The target is a protein kinase domain-containing protein from Poales, possibly a single domain of it: MSILSQARSSKGTVYWMAPEVAKAKPHGPPADIWSLGCTVLEMLTGRVPYPDMEWTYALLKIGRGIPPEIPNTLSEDARDFIMRCVQKNPDDRPSAAQLLEHPFVQRPLQH

The starting design is an antibody Fv, numbered sequentially along each chain: VH: QVQLVETGGGLVQPGGSLRLSCEASEIKIRRQFLTWVRQAPGKGLEWVSLILPLGISELSDSLKGRFTVSRDNSKNTMNLEMNSLRAGDTAVYYCARLDLMTELDDQVWGQGTTVTVSS VL: AIQLTQSPSSLSASVGDRVTITCQATHDVEDFLNWYQQKPGKAPKLLIYDAKNLATGVPSRFSGSGFGTTFTFTISSLQPEDIATYFCHQPFLKPNIFGPGTKVEIK

Structure prediction before any mutation:
Amino acid sequence: MSILSQARSSKGTVYWMAPEVAKAKPHGPPADIWSLGCTVLEMLTGRVPYPDMEWTYALLKIGRGIPPEIPNTLSEDARDFIMRCVQKNPDDRPSAAQLLEHPFVQRPLQH
Amino acid sequence: QVQLVETGGGLVQPGGSLRLSCEASEIKIRRQFLTWVRQAPGKGLEWVSLILPLGISELSDSLKGRFTVSRDNSKNTMNLEMNSLRAGDTAVYYCARLDLMTELDDQVWGQGTTVTVSS
Amino acid sequence: AIQLTQSPSSLSASVGDRVTITCQATHDVEDFLNWYQQKPGKAPKLLIYDAKNLATGVPSRFSGSGFGTTFTFTISSLQPEDIATYFCHQPFLKPNIFGPGTKVEIK
Repeated sequence: MSILSQARSSKGTVYWMAPEVAKAKPHGPPADIWSLGCTVLEMLTGRVPYPDMEWTYALLKIGRGIPPEIPNTLSEDARDFIMRCVQKNPDDRPSAAQLLEHPFVQRPLQH
Repeated sequence: QVQLVETGGGLVQPGGSLRLSCEASEIKIRRQFLTWVRQAPGKGLEWVSLILPLGISELSDSLKGRFTVSRDNSKNTMNLEMNSLRAGDTAVYYCARLDLMTELDDQVWGQGTTVTVSS
Repeated sequence: AIQLTQSPSSLSASVGDRVTITCQATHDVEDFLNWYQQKPGKAPKLLIYDAKNLATGVPSRFSGSGFGTTFTFTISSLQPEDIATYFCHQPFLKPNIFGPGTKVEIK
């Protein structure tokens, strides 16, 4: 049983939602790119996005397009990867193909 | 233009039940941030419940166990089931579309429906 | 849980007066604080959102300011049609809280 299973109640899944999804707007593949960035952030920090934040407050921030905090302790490649994924405007987020070319993906996994 | 109309208010004895409905026009209710807000006579506004487009619903902690909020997409209504009613539940009940997650001021309020709980 | 207070609870002022209402939150809400006007027998109407932004169609005599826990709502020149109760509101989805209100009357 992982720590993540306790955060995966229906309300616990909001932390990974893209702004447009949280606002019930039309959405497509860029919403998954936001969620991918949040998942990578969680994997590298060991904490859910918007840590120590009640789910309704996190949902409010997501709806306003406010991205989760990305710690300066992460590598520059990791921070850049995540920052590109969690852009407010879906059109500014890279495609999956573009992300496969990112230095973070092309190098061995390390912090 | 978007309108919300509340129905189902009335006089009820303590311990009784009522069902309020909020009927929407010009919008599909399943995609809306919808809320119930009540106001006792001469008192302030009190949040009762909300439903999010993602199927999440929430009730004020003091009303859990007695009230239930739901959405009926086929009738394009949000419903408030009120049970075990008390004198303190006497109020005007407003239905509103409030997008509280955005900077936008695109709100719609109904005119309210009155619930009176008395012997 | 977050609580909101307002001061004063009521006031009387003359047409043309500057009116100021304060809202206090028990916890930091950043700029996520709204102001509503409610006239007797009517539903509430949004005036100010996110502490300082004027809602569409709202006269410029209304303004708001503040950040964190202390917020101010101002009517620069009170008009007869401004007789109403004014509420602050924090929009966290749970708890979604309205302040107790400030009744504004004309002398």

Every structure and outcome here is a computed prediction, with nothing measured in a laboratory.

The first candidate carries heavy-chain L100Y and T102Y, and it scores level with the starting design. Leu100 and Thr102, both in CDR-H3, each make a backbone hydrogen bond to the target's Arg64. The tyrosines instead pack against target Leu60 and Arg64, respectively. The new packing may just offset the lost bonds, and neither edit is kept.

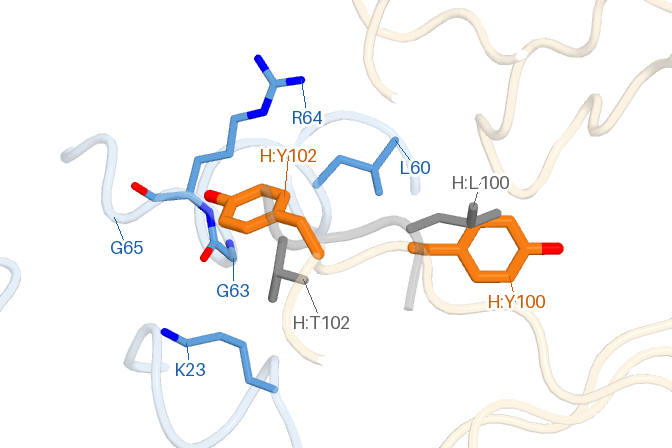
Heavy-chain L100Y and T102Y near target Leu60 and Arg64, with old side chains gray, new ones orange and target residues blue. Dashes in these pictures mark polar contacts in a single prediction; the text follows the consensus of the predictions, so the two can differ.

Heavy-chain L52Y with light-chain D50L leaves predicted binding about the same. In CDR-H2, Leu52 rests on target Trp55, and the larger tyrosine also reaches Leu59. In CDR-L2, replacing Asp50 with leucine removes a salt bridge to target Arg64. A gain and a loss could be cancelling here, and the starting design stays.

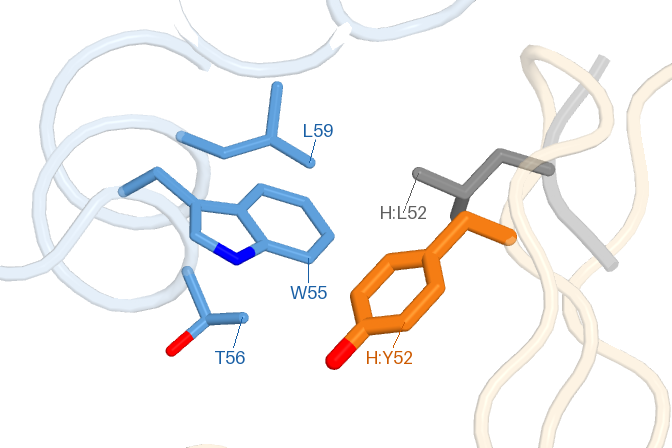
Heavy-chain L52Y beside target Trp55, Thr56 and Leu59.

Heavy-chain L100V and T102Q together also score on a par with the start and are set aside. Val100 retains the backbone hydrogen bond to target Arg64, while Gln102 only grazes that residue. Both positions seem fairly tolerant, as might be expected where the original contacts come from the main chain.

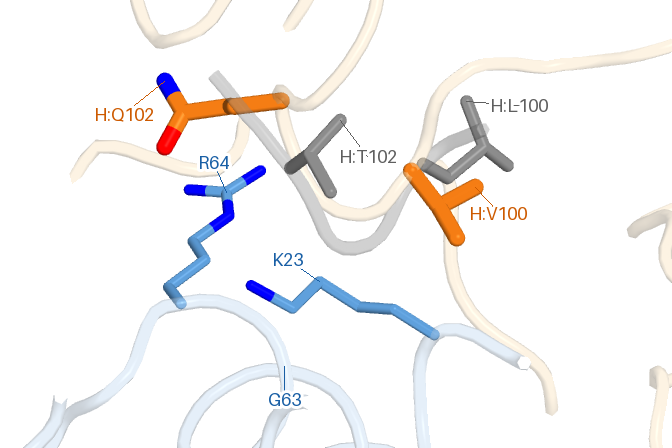
Heavy-chain L100V and T102Q near target Lys23, Gly63 and Arg64.

The next candidate combines heavy-chain L52K and L100Y with light-chain F32Y, and it scores far below the start. It cannot be placed reliably on the target, so its contacts are unknown. Lys52 may bring an unwelcome charge to target Trp55, or the added hydroxyl at light-chain 32 may disturb the ring's packing against target Tyr57, Leu60 and Arg64. Tyr100, tolerated earlier, is a less likely cause.

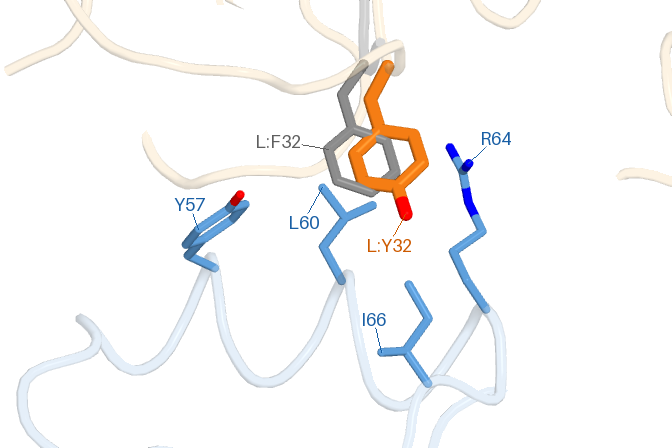
Light-chain F32Y, laid onto the earlier design's pose, with target Tyr57, Leu60 and Arg64.

Heavy-chain M101F with light-chain F92M is predicted to improve binding, and this becomes the best design so far. Met101 in CDR-H3 lies against target Ala22, Leu59 and Gly63. Phenylalanine keeps those neighbors and adds Lys23 and Leu60, although the backbone hydrogen bonds to Arg64 disappear. In CDR-L3, Met92 touches target Tyr57 and Leu60 just as Phe92 does. The ring's wider nonpolar contact at 101 is a plausible source of the gain, but the two edits are not separated.

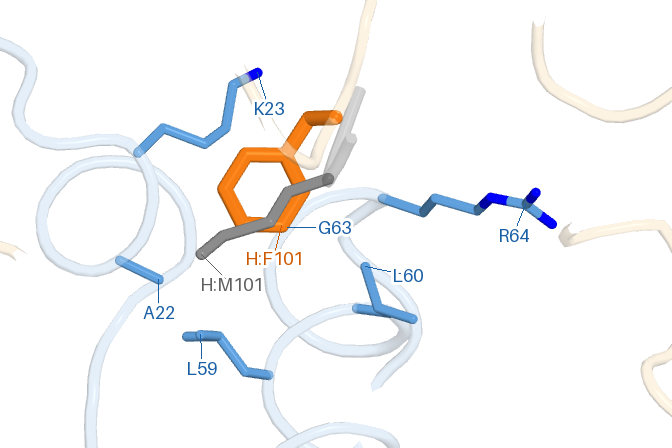
Heavy-chain M101F among target Ala22, Lys23, Leu59, Leu60, Gly63 and Arg64.

With heavy-chain F101I and light-chain E30W, the candidate falls far below the best design so far. Of the phenylalanine's packing partners, Ile101 keeps only target Leu59. In CDR-L1, Trp30 still leans on target Tyr57 but loses the glutamate's hydrogen bond to it and its salt bridge to Lys61. Backbone hydrogen bonds from CDR-H3 to Arg64 return, apparently without making up for these losses.

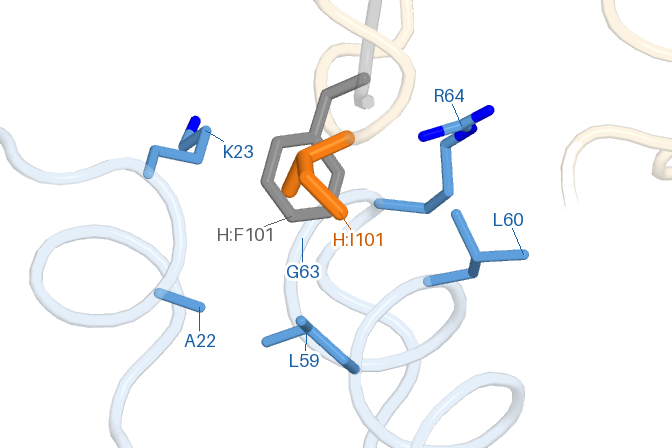
Heavy-chain F101I with target Ala22, Lys23, Leu59, Leu60 and Arg64.

Heavy-chain E58D with light-chain F32D and M92N is predicted to impair binding severely. Asp58 preserves the salt bridge to target Lys11 and the contact with Trp55. Asp32, however, trades the ring's packing on target Tyr57, Leu60, Lys61 and Arg64 for a salt bridge to Arg64. Asn92 hydrogen-bonds to target Thr56 but lets go of Leu60. The new polar contacts probably cannot replace the nonpolar cover over Leu60.

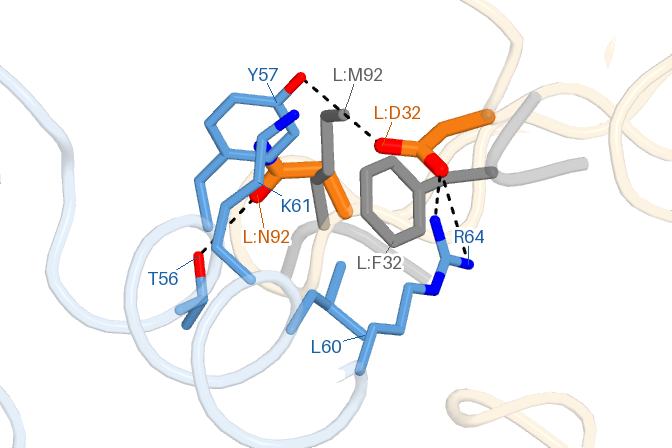
Light-chain F32D and M92N with target Thr56, Tyr57, Leu60, Lys61 and Arg64.

Heavy-chain P53H and E103D make no clear difference to predicted binding and are not kept. Pro53 touches target Ala24, and histidine adds contact with Ala22 and a hydrogen bond to the backbone of Val21. Asp103 pairs with target Lys23 as the glutamate does. Heavy-chain Ser57 meanwhile loses a backbone hydrogen bond to target Lys11, which may offset the additions.

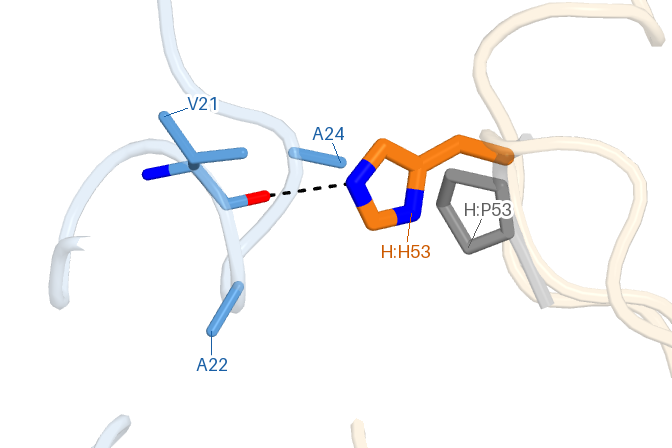
Heavy-chain P53H beside target Val21, Ala22 and Ala24.

A candidate with heavy-chain L52G, P53E and I56V scores below the best design so far. Glycine gives up Leu52's contacts with target Trp55 and Leu59, and Glu53 leaves Ala24 and only brushes Val21. Val56 keeps the isoleucine's partners, target Ser10, Lys11 and Trp55. The space vacated at 52 is a likely cost, though Glu53 may contribute.

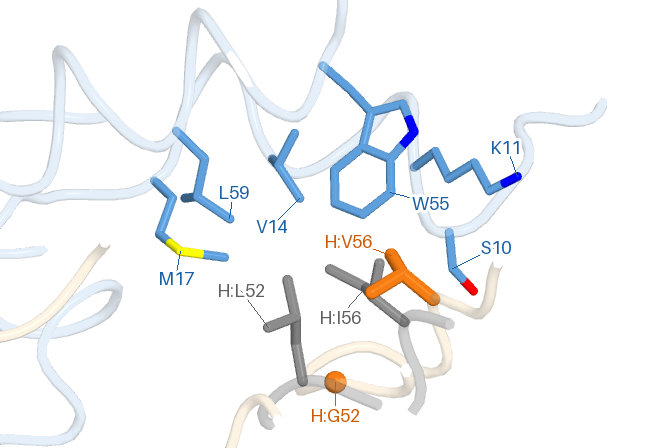
Heavy-chain L52G and I56V near target Ser10, Lys11, Trp55 and Leu59.

Heavy-chain L52R and L100R score far below the best design so far, with no dependable placement on the target. Both leucines lie near hydrophobic target residues, Leu52 against Trp55 and Leu59, and Leu100 loosely beside Leu59 and Leu60. Arginines would have to bury charge there, on a face already bearing several lysines and Arg64. The resemblance to the Lys52 candidate suggests that positive charge suits position 52 poorly.

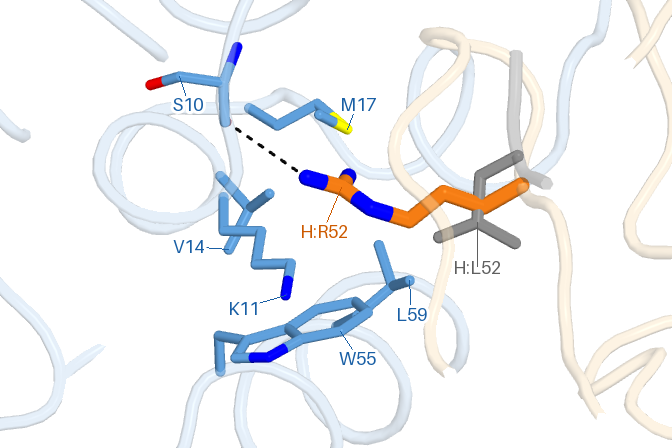
Heavy-chain L52R with target Lys11, Met17, Trp55 and Leu59.

Predicted binding holds steady with heavy-chain L100V and light-chain L93F, so neither is adopted. Val100 remains at the margin of the interface, and Phe93 makes slighter contact with target Thr56 than the leucine does. Heavy-chain Phe101 exchanges target Lys23 and Gly63 for Thr56 and a backbone hydrogen bond to Arg64, apparently an even trade.

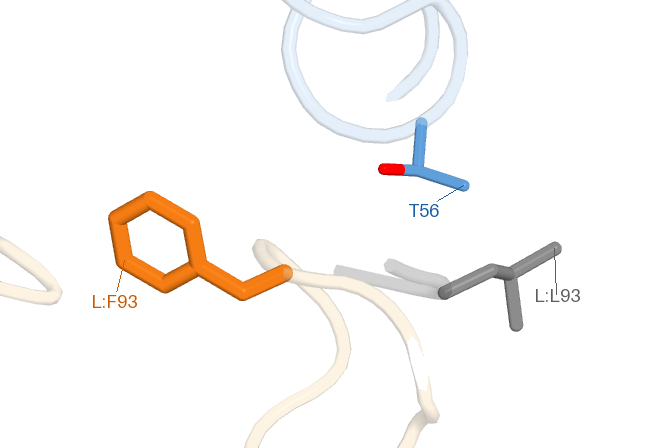
Light-chain L93F beside target Thr56, with the old binder laid onto the new pose.

Heavy-chain I56L and E58V with light-chain D50E are predicted to impair binding. Leu56 keeps the same neighbors, and Glu50 maintains the salt bridge to target Arg64. Val58 still touches target Trp55 but cannot pair with Lys11, which also loses its hydrogen bond to the heavy-chain Ser57 backbone. The missing salt bridge is the most evident explanation, although it is not tested alone.

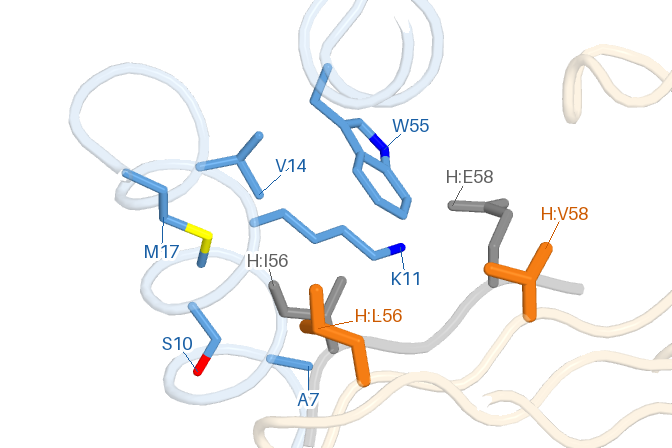
Heavy-chain I56L and E58V near target Ser10, Lys11 and Trp55.

Heavy-chain L54I with light-chain N53T and K94V scores above the best design so far and takes its place. Leu54 only skims target Met17, whereas isoleucine settles against Met17 and Ala22. Val94 packs against target Thr56, which the lysine hardly meets. Light-chain 53 has no lasting target contact before or after. Closer nonpolar fit at two sites may explain the gain, but the whole binder also shifts, so credit is hard to assign.

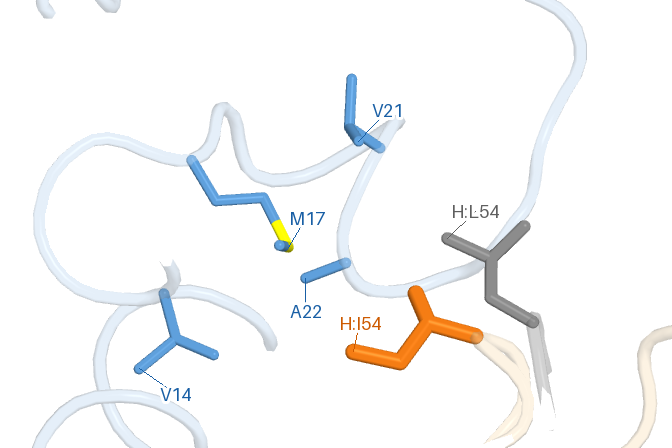
Heavy-chain L54I near target Met17 and Ala22, with the old binder laid onto the new pose.

Heavy-chain L52F with light-chain P91I is predicted to improve binding greatly, and both edits are carried forward. Phe52 keeps target Trp55 and Leu59 and adds Thr56, while heavy-chain Ile54 now reaches Leu59 too. Ile91, like the proline, sits only loosely by target Leu60 and Arg64, though it could affect the shape of CDR-L3. The ring probably fills the hydrophobic patch better than leucine. The earlier Tyr52 candidate shows no such gain, perhaps because of its hydroxyl or its lost Asp50 salt bridge.

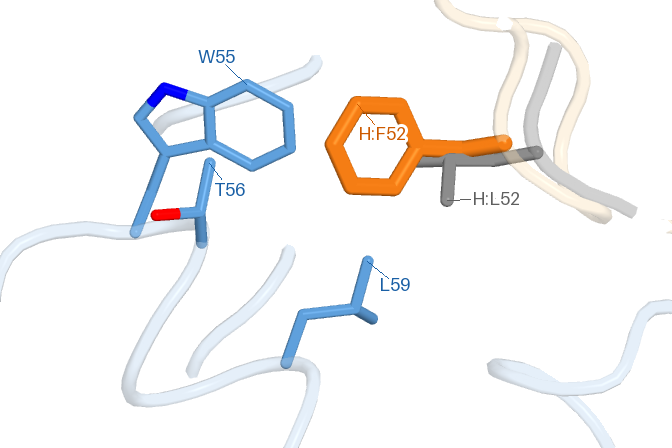
Heavy-chain L52F beside target Trp55, Thr56 and Leu59.

Heavy-chain F52T, I54T and E103D together score far below the best design so far. Thr52 retains only target Trp55 and Thr54 only Met17, so both withdraw from Leu59. Asp103 keeps the salt bridge to target Lys23 but loses the one to Lys25, and the binder shifts. Since E103D is tolerated in an earlier candidate, the smaller, more polar threonines are the likelier cause.

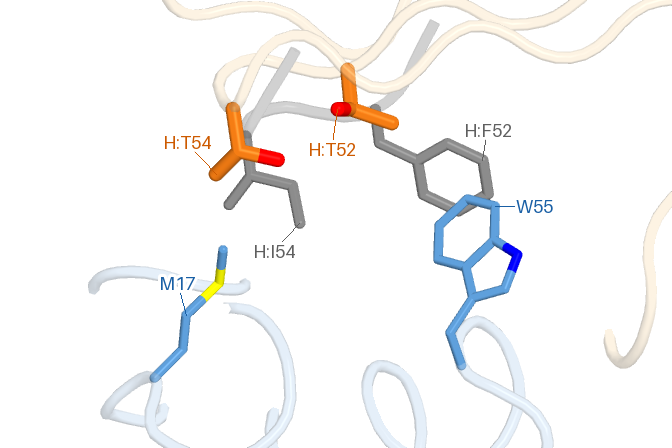
Heavy-chain F52T and I54T near target Met17 and Trp55, with the old binder laid onto the new pose.

The best design overall carries heavy-chain L52F, L54I and M101F and light-chain N53T, P91I, F92M and K94V. It scores far above the start, with a confidently predicted interface.

Its sequences are: VH: QVQLVETGGGLVQPGGSLRLSCEASEIKIRRQFLTWVRQAPGKGLEWVSLIFPIGISELSDSLKGRFTVSRDNSKNTMNLEMNSLRAGDTAVYYCARLDLFTELDDQVWGQGTTVTVSS VL: AIQLTQSPSSLSASVGDRVTITCQATHDVEDFLNWYQQKPGKAPKLLIYDAKTLATGVPSRFSGSGFGTTFTFTISSLQPEDIATYFCHQIMLVPNIFGPGTKVEIK

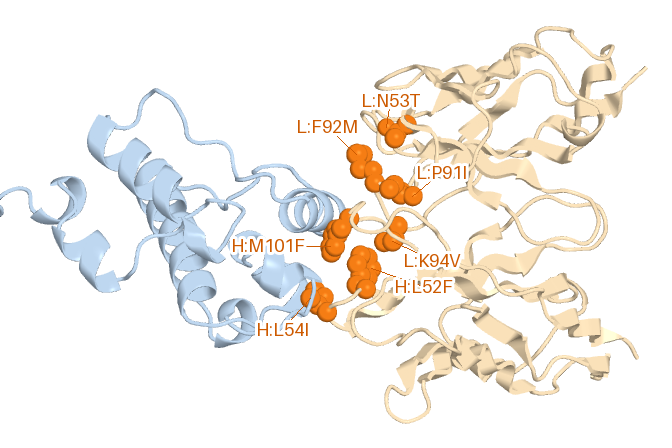
The final complex, with the target pale blue, the binder pale orange and side chains that differ from the start as orange spheres.

The predictions favor broad nonpolar cover of the target's helical surface from Trp55 to Leu60, extending to Met17 and Ala22. Phenylalanines at heavy-chain 52 and 101 and isoleucine at 54 converge on target Leu59. Light-chain Phe32 covers target Tyr57 and Leu60, with Met92 against Tyr57 and Val94 against Thr56. Around this core, the favored design meets the target's positive charges with acidic side chains: heavy-chain Glu58 for Lys11 and Glu103 for Lys23 and Lys25, and light-chain Glu30 for Lys61 and Asp50 for Arg64. Heavy-chain 100 and 102 accept several uncharged replacements without evident gain. Although edits always come in groups, the predictions argue against positive charge at heavy-chain 52, against small or polar replacements in the core, and against giving up the acids facing target Lys11 and Lys61.